The target was a bacterial SnoaL-like domain-containing protein.

Target sequence: MTDEQLLGIWNTYQDAWADVPVGERERLLAASVAADVVYTNPLNEGQGLGNLVKHVGGFQVQFPGAHFRTNKLLVQHGQLLAEWTMFNRDGSEFLTAHSYARFNEQGLLVHLAGFWKT

Starting nanobody, numbered sequentially along the chain: EVQLVESGGGLVQPGGSLRLSCAASGFTISSYYMAWFRQAPGKEREFVAESQINRNPVYGASVVGRFTMSRDDSKNTVYLQMNSLRAEDTAVYYCAAHDPKSRRTYNHYWGQGTLVTVSS

This is the structural model for those sequences.
Amino acid sequence: MTDEQLLGIWNTYQDAWADVPVGERERLLAASVAADVVYTNPLNEGQGLGNLVKHVGGFQVQFPGAHFRTNKLLVQHGQLLAEWTMFNRDGSEFLTAHSYARFNEQGLLVHLAGFWKT
Amino acid sequence: EVQLVESGGGLVQPGGSLRLSCAASGFTISSYYMAWFRQAPGKEREFVAESQINRNPVYGASVVGRFTMSRDDSKNTVYLQMNSLRAEDTAVYYCAAHDPKSRRTYNHYWGQGTLVTVSS
């Protein structure tokens, strides 16, 4: 897959963290993330797309109206390093953080690791 | 004017099969992502399947392995083949579409729905 295609998959995944209807979140994650995904971040860790869907949905309960912007993205050998900013509902900046990700051969995210200070 | 018209819903026994169709008019599906959603009484609308461009379809966890989505660009129509049906598959099934070039990746067009009832 091209870097542009991989960027598109990352953006699809990031959109699932925003305030979207449950069915749309399910669609966005199914379109971007592998069924056997492994994920870690300072708030949680786990595996499986079903558990990730619950984790992502729970985020909006904790941070209603939060939304995200990718600032920088580096891609090499099916791996991705992203810098992104989380915004509060009112548009003010909450934090800037980093993520590592790896794609499988189908171009789906199979490993996700987020890094920020708690 | 854009329309999505679902058909093929009906009553079917558990373990049975049913094929839904969604005929599109007012736009050409070849450049759109097409999707199926469903809504059971008292529940939120649930993702079922999405047919993208140049990729295999993606499925919701509750239907993967049992449902198959396909498209026929020459007929401007998408299909949902539903196998091994269960009582919990009872819902109104909706066809939806969005332009993948849109700033946000959410569905712009929705059909009226077709009822599928799975009952013995």
């Amino acid at each position: 897959m091209t870097d542009e295609q991989l960027l598109g998959i990352w953006n699809t995944y990031q959109d699932a963290w925003a305030d979207v209807p449950v069915g749309e979140r399910e669609r966005l994650l199914a379109a971007s993330v592998a069924a056997d995904v492994v994920y870690t971040n300072p708030l949680n860790e786990g595996q499986g797309l079903g558990n990730l869907v619950k984790h992502v949905g729970g985020f909006q309960v904790q941070f209603p109206g939060a939304h995200f912007r990718t600032n920088k993205l580096l891609v090499q050998h099916g791996q991705l390093l992203a810098e992104w900013t989380m915004f509060n509902r009112d548009g003010s900046e909450f934090l800037t953080a980093h993520s590592y990700a790896r794609f499988n051969e189908q171009g789906l995210l199979v490993h996700l690791a987020g890094f920020w200070k708690t | 004017e854009v329309q999505l018209v679902e058909s093929g819903g009906g009553l079917v026994q558990p373990g049975g099969s049913l094929r839904l169709s969604c005929a599109a008019s007012g736009f050409t599906i070849s450049s759109y992502y097409m999707a199926w959603f469903r809504q059971a009484p008292g529940k939120e609308r649930e993702f079922v399947a999405e047919s993208q461009i140049n990729r295999n379809p993606v499925y919701g966890a509750s239907v993967v392995g049992r449902f198959t989505m396909s498209r026929d660009d020459s007929k401007n129509t998408v299909y949902l083949q539903m196998n091994s049906l269960r009582a919990e598959d009872t819902a109104v099934y909706y066809c939806a579409a969005h332009d993948p070039k849109s700033r946000r990746t959410y569905n712009h067009y929705w059909g009226q729905g077709t009822l599928v009832t799975v009952s013995s």

All the structures and binding outcomes described here were computed, and none was measured.

The predicted effect of the nanobody mutations Glu50→Ile/Arg55→Lys/Thr105→Glu on binding was strongly unfavorable. In the starting design, Glu50 in CDR2 formed a salt bridge with target Arg27, and Thr105 in CDR3 made a backbone hydrogen bond to the same residue. Arg55 only grazed the target. The variant could not be placed reliably, but losing the charge partner of Arg27 was a plausible cause.

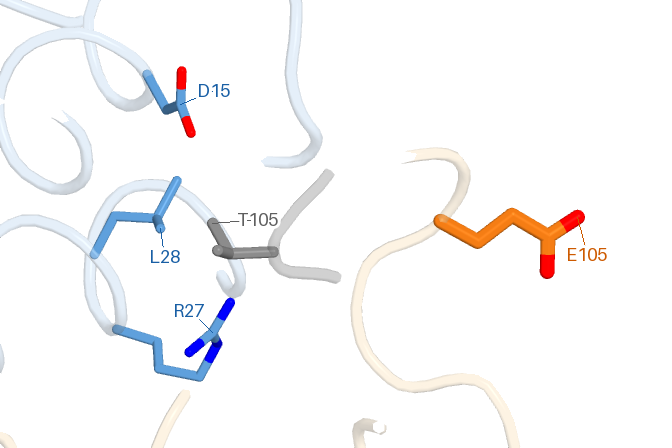
Thr105→Glu near target Asp15, Arg27 and Leu28, overlaid on the parent's pose, with the old side chain gray, the new one orange and target residues blue. Throughout, dashed lines are the polar contacts of just the one model drawn; the text counts only contacts that most of the models share.

For Gln52→Ile/Thr105→Gly, the computed verdict on binding was also very unfavorable. Gln52 had lightly touched target Ala31, and Thr105 had bonded to target Arg27. No dependable pose emerged to show which mutation was responsible, and the starting design remained the parent.

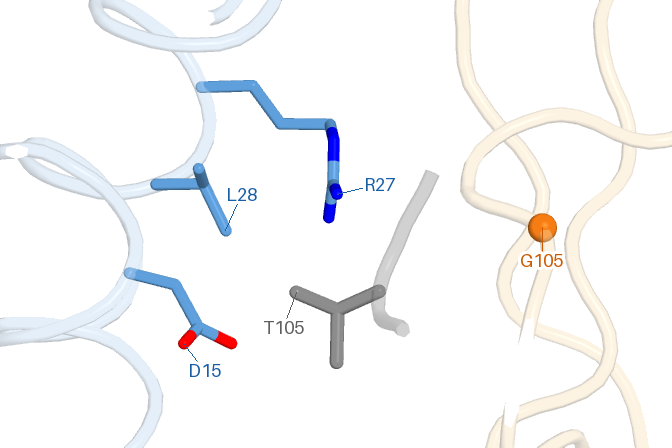
Thr105→Gly on the parent's pose, with target Asp15, Arg27 and Leu28.

Variant His98→Ile/Thr105→Gly showed a large gain in predicted affinity. His98 had only brushed target Arg27, whereas Ile98 packed against it, plausibly because the hydrocarbon stretch of arginine suits a nonpolar neighbor. Gly105 gave up the hydrogen bond and just reached target Glu24. Elsewhere in CDR3, Arg103 gained a salt bridge to target Asp15, and Tyr106 settled against target Pro21. Glycine may have let the loop rearrange, though it had also been present in the previous variant and was evidently no guarantee of improvement. Both mutations were carried into the new parent.

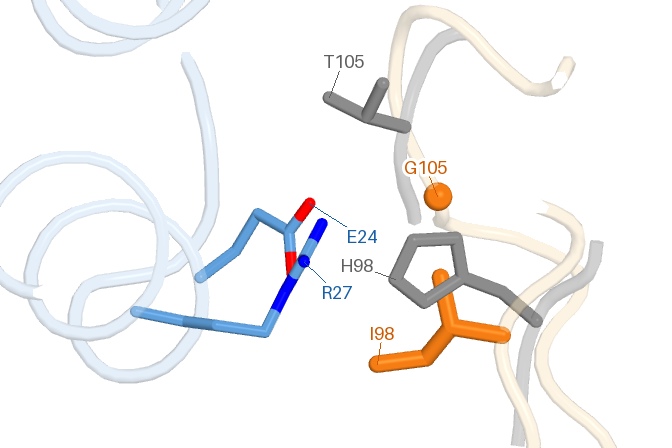
His98→Ile/Thr105→Gly with target Glu24 and Arg27, the old binder overlaid on the new pose.

As a result of Gln52→Ile/Ile53→Leu, predicted affinity fell sharply. In the parent, Gln52 skimmed target Ala31 and Ile53 had no lasting contact. These sparse contacts did not explain why the variant lacked a reliable pose.

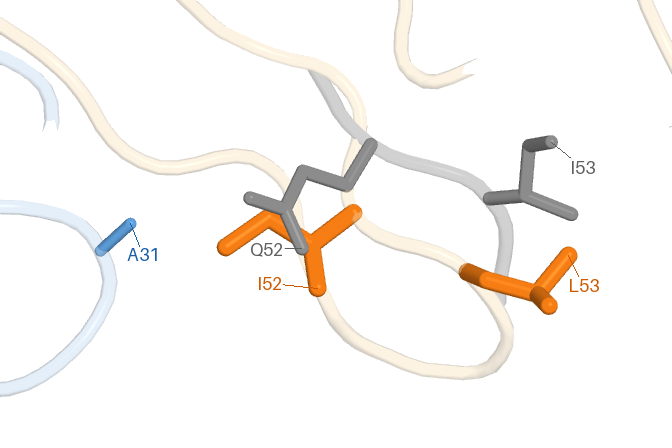
Gln52→Ile/Ile53→Leu beside target Ala31.

The modelled effect of Gln52→Ile/Ile53→Leu/Tyr106→Glu on binding was heavily unfavorable. Ile52 did pack against target Ala31, while Leu53 stayed out of contact. However, Tyr106 had rested on target Val20 and Pro21, and Glu106 found no steady partner. A charged carboxylate is a poor substitute for an aromatic ring on such a nonpolar patch. That may have contributed, although the other two mutations had already fared badly without it.

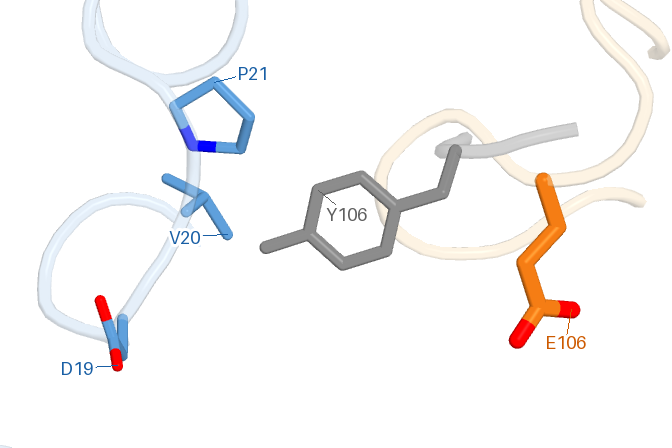
Tyr106→Glu with target Asp19, Val20 and Pro21.

For Arg55→Tyr/Val58→Glu/Tyr106→Trp, the predicted binding verdict was decidedly unfavorable. The parent's Arg55 hydrogen-bonded to the backbone of target Ala31, Val58 lay against target Ala30 and Ala31, and Tyr106 covered target Val20 and Pro21. The variant had no trustworthy pose. A charge placed against two alanines, the loss of the arginine donor and a larger ring at 106 were all possible causes.

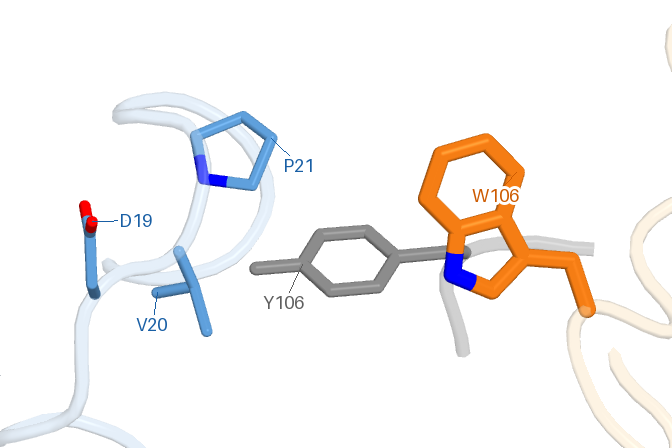
Tyr106→Trp on the parent's pose, with target Asp19, Val20 and Pro21.

Variant Ser31→Gly/Tyr33→Asn/Gln52→Ile, modelled against the target, gave a gain in affinity. In CDR1, position 31 made no steady contact before or after, and Asn33 lost the faint touch that Tyr33 had made with target Arg27. Ile52 turned a glancing contact with target Ala31 into packing, as suits a nonpolar side chain facing a methyl group. It was the most visible improvement, but Ile52 had also appeared in three much poorer variants and was never tested alone, so the credit belonged to the set. This variant became the parent, and its Tyr106 lay against target Glu24.

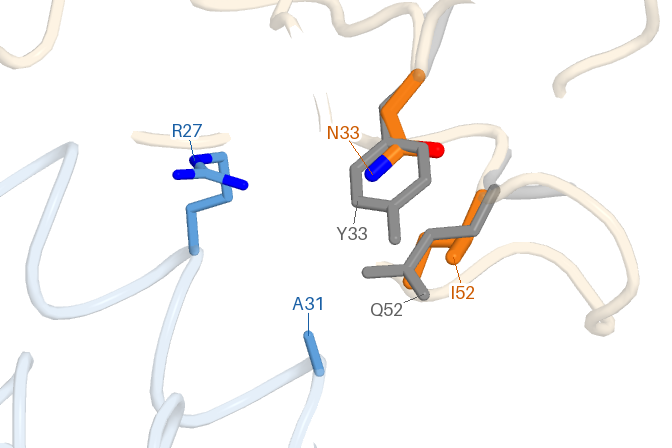
Tyr33→Asn/Gln52→Ile with target Arg27 and Ala31.

With Glu50→Trp/Val58→Phe/Ile98→Glu, computed affinity dropped steeply. Glu50 and Ile98 had both pressed against target Arg27, and Val58 against target Ala30 and Ala31. No reliable pose remained. The two aromatic rings may have crowded this helix, and an acid at 98 apparently could not make up for the combined changes.

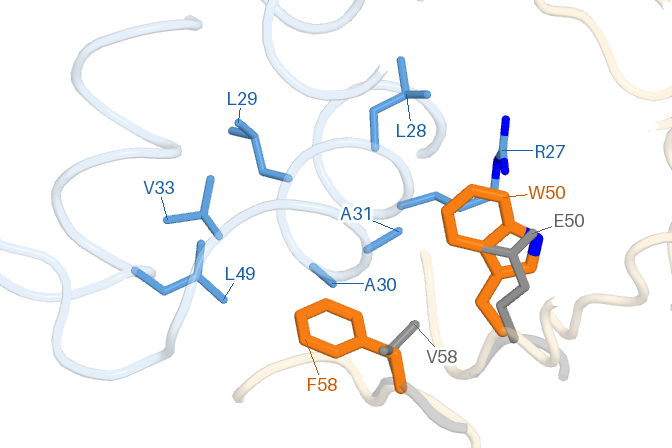
Glu50→Trp/Val58→Phe on the parent's pose, with target residues including Arg27, Ala30 and Ala31.

The effect of Glu50→Asp/Ile52→Trp/Tyr59→Leu on binding was predicted to be strongly unfavorable. With no dependable pose, the reasons could only be inferred. Aspartate kept the charge of Glu50 but, being one carbon shorter, may not have reached target Arg27. Tryptophan may have been too large for the place Ile52 occupied on target Ala31. Tyr59 had only grazed target Ala30.

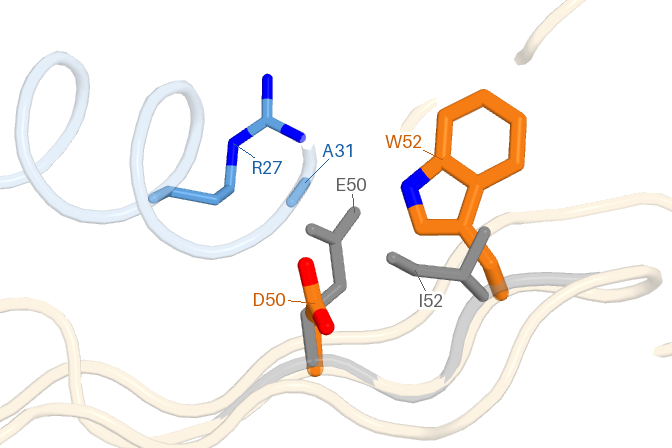
Glu50→Asp/Ile52→Trp on the parent's pose, with target Arg27 and Ala31.

On Arg55→Tyr/Arg103→Tyr, the modelled verdict for binding was very unfavorable. Arg55 had bonded to the backbone of target Ala31, while Arg103 had packed against target Asn11 and paired with target Asp15. Tyrosine cannot form that salt bridge and lacks the flexible reach of arginine, which may explain why the variant found no convincing placement.

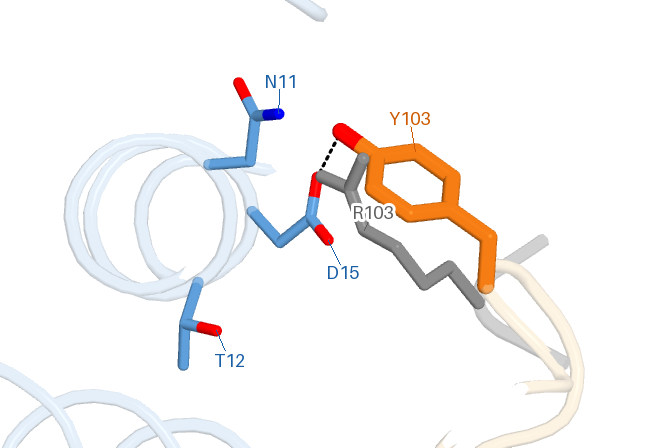
Arg103→Tyr with target Asn11, Thr12 and Asp15.

Variant Glu50→Ile/Ile98→Glu/Arg103→Asn showed a large loss in computed affinity. It removed the binder's side of the salt bridges to target Arg27 and Asp15, along with the isoleucine that leaned on Arg27. No reliable pose was obtained, and the cost could not be divided among the three mutations.

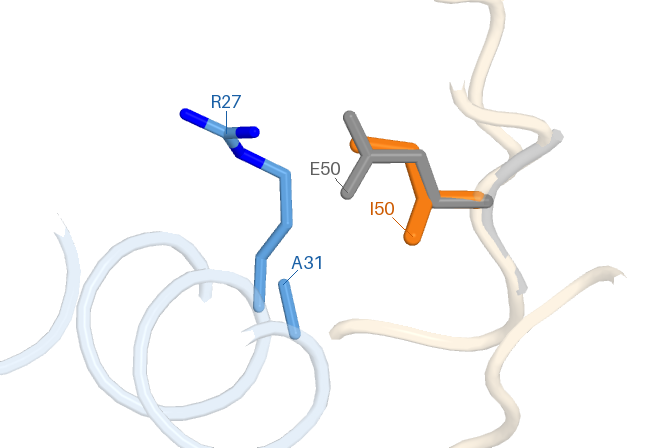
Glu50→Ile on the parent's pose, with target Arg27 and Ala31.

Following Val58→Trp/His108→Tyr, expected affinity decreased greatly. Val58 had fitted against target Ala30 and Ala31, and His108 had hydrogen-bonded to target Glu24. The variant's placement was uncertain. Tryptophan was perhaps too bulky for so close an approach to the helix, and tyrosine would have held its donor group farther out than histidine did.

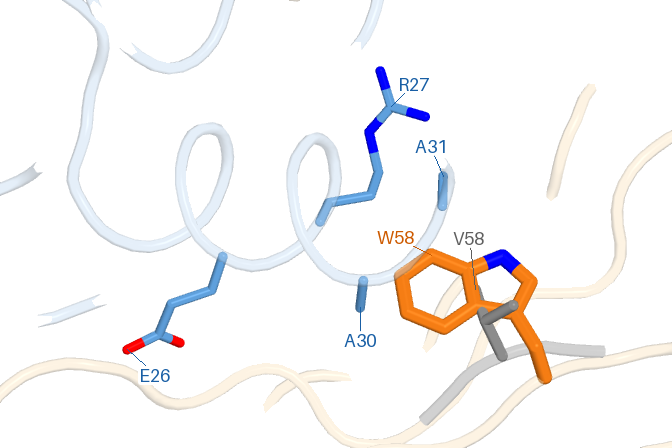
Val58→Trp with target Glu26, Arg27, Ala30 and Ala31.

The computed effect of Glu50→Ile/Ile98→Gln on binding was severely unfavorable. Both original residues had contacted target Arg27, with Glu50 supplying an opposite charge and Ile98 a nonpolar surface. Although the variant gave no trustworthy pose, it pointed more directly than the triple mutants to the importance of surrounding that arginine.

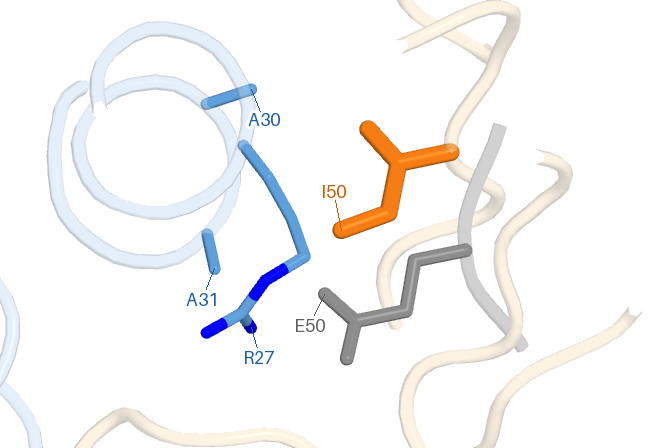
Glu50→Ile with target Arg27, Ala30 and Ala31.

For Ile52→Leu/Arg103→Lys, the predicted binding verdict was unfavorable, though less so than for the other losses. Leu52 only brushed target Ala31, where isoleucine had packed. Lys103 kept neither the contact with target Asn11 nor the salt bridge to target Asp15, and the binder's Tyr106 also came off target Glu24. Both swaps preserved chemical class, so shape probably mattered, whether the branch point of isoleucine or the flat, forked tip of arginine.

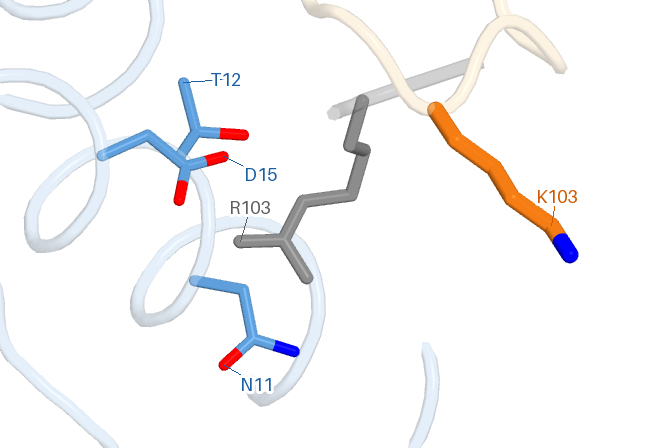
Arg103→Lys with target Asn11, Thr12 and Asp15.

Variant Glu50→Val/Arg55→Ser/Val58→Ile came out with a large loss in modelled affinity. Valine could not pair with target Arg27 as Glu50 had, and serine was probably too short to reach the backbone of target Ala31. Without a dependable pose, the milder change at 58, facing target Ala30 and Ala31, could not be judged separately.

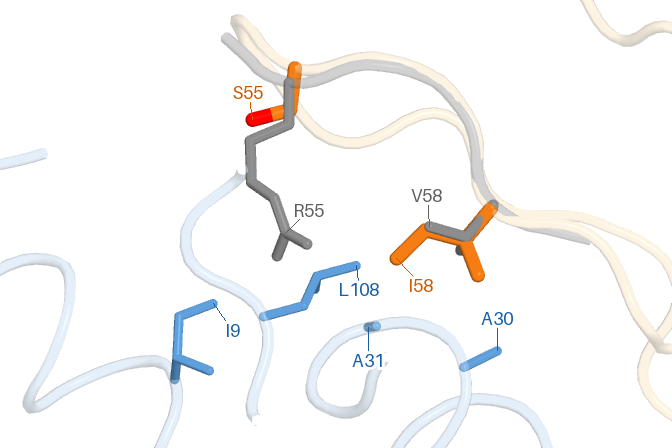
Arg55→Ser/Val58→Ile on the parent's pose, with target Ile9, Ala30, Ala31 and Leu108.

As a result of Arg55→Leu/Tyr106→Phe, predicted affinity fell a long way. Leu55 lost the hydrogen bond to target Ala31, and Phe106 lost the packing against target Glu24. The changes spread further: Arg103 no longer packed against target Asn11, His108 lost its bond to Glu24, and the binder's Glu46 came close to the like-charged target Glu26. Removing the two polar groups may have let the whole nanobody shift.

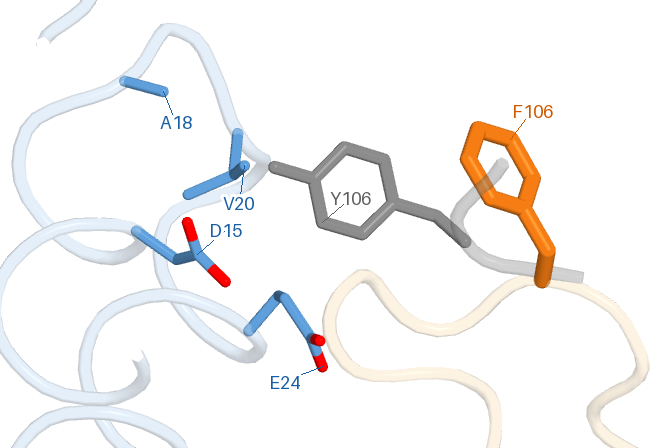
Tyr106→Phe with target Asp15, Ala18, Val20 and Glu24.

The best design overall carried Ser31→Gly/Tyr33→Asn/Gln52→Ile/His98→Ile/Thr105→Gly. It was predicted to bind far better than the starting nanobody, and its interface was modelled with confidence.

Final sequence: EVQLVESGGGLVQPGGSLRLSCAASGFTISGYNMAWFRQAPGKEREFVAESIINRNPVYGASVVGRFTMSRDDSKNTVYLQMNSLRAEDTAVYYCAAIDPKSRRGYNHYWGQGTLVTVSS

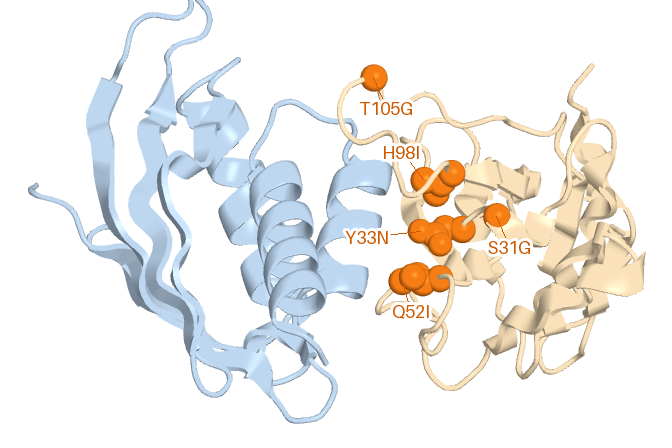
The whole final complex, with the target pale blue, the binder pale orange and the side chains that differ from the start as orange spheres.

The predictions favored a binder built around the target helix running from Val22 to Ala31. Target Arg27 was central, met by an acidic Glu50, a nonpolar Ile98 and the framework rings of Phe37 and Phe47, while the binder's Glu44 and Arg45 met target Val22 and Gly23. Target Ala30 and Ala31 were best matched by compact, branched nonpolar residues, Ile52 and Val58, with Arg55 donating a hydrogen bond to the Ala31 backbone. In CDR3, the favored arrangement had Arg103 on target Asn11 and Asp15, a flexible Gly105, and Tyr106 and His108 on target Glu24.

The predictions went against variants that removed or shortened the acid at binder position 50, put large aromatic rings at 52 or 58, placed glutamate at 58 or glutamate or glutamine at 98, or replaced Ile53, Arg55, Arg103, Tyr106 or His108, even with close relatives. Because every variant combined mutations, these preferences were inferred from combinations and were not established one position at a time.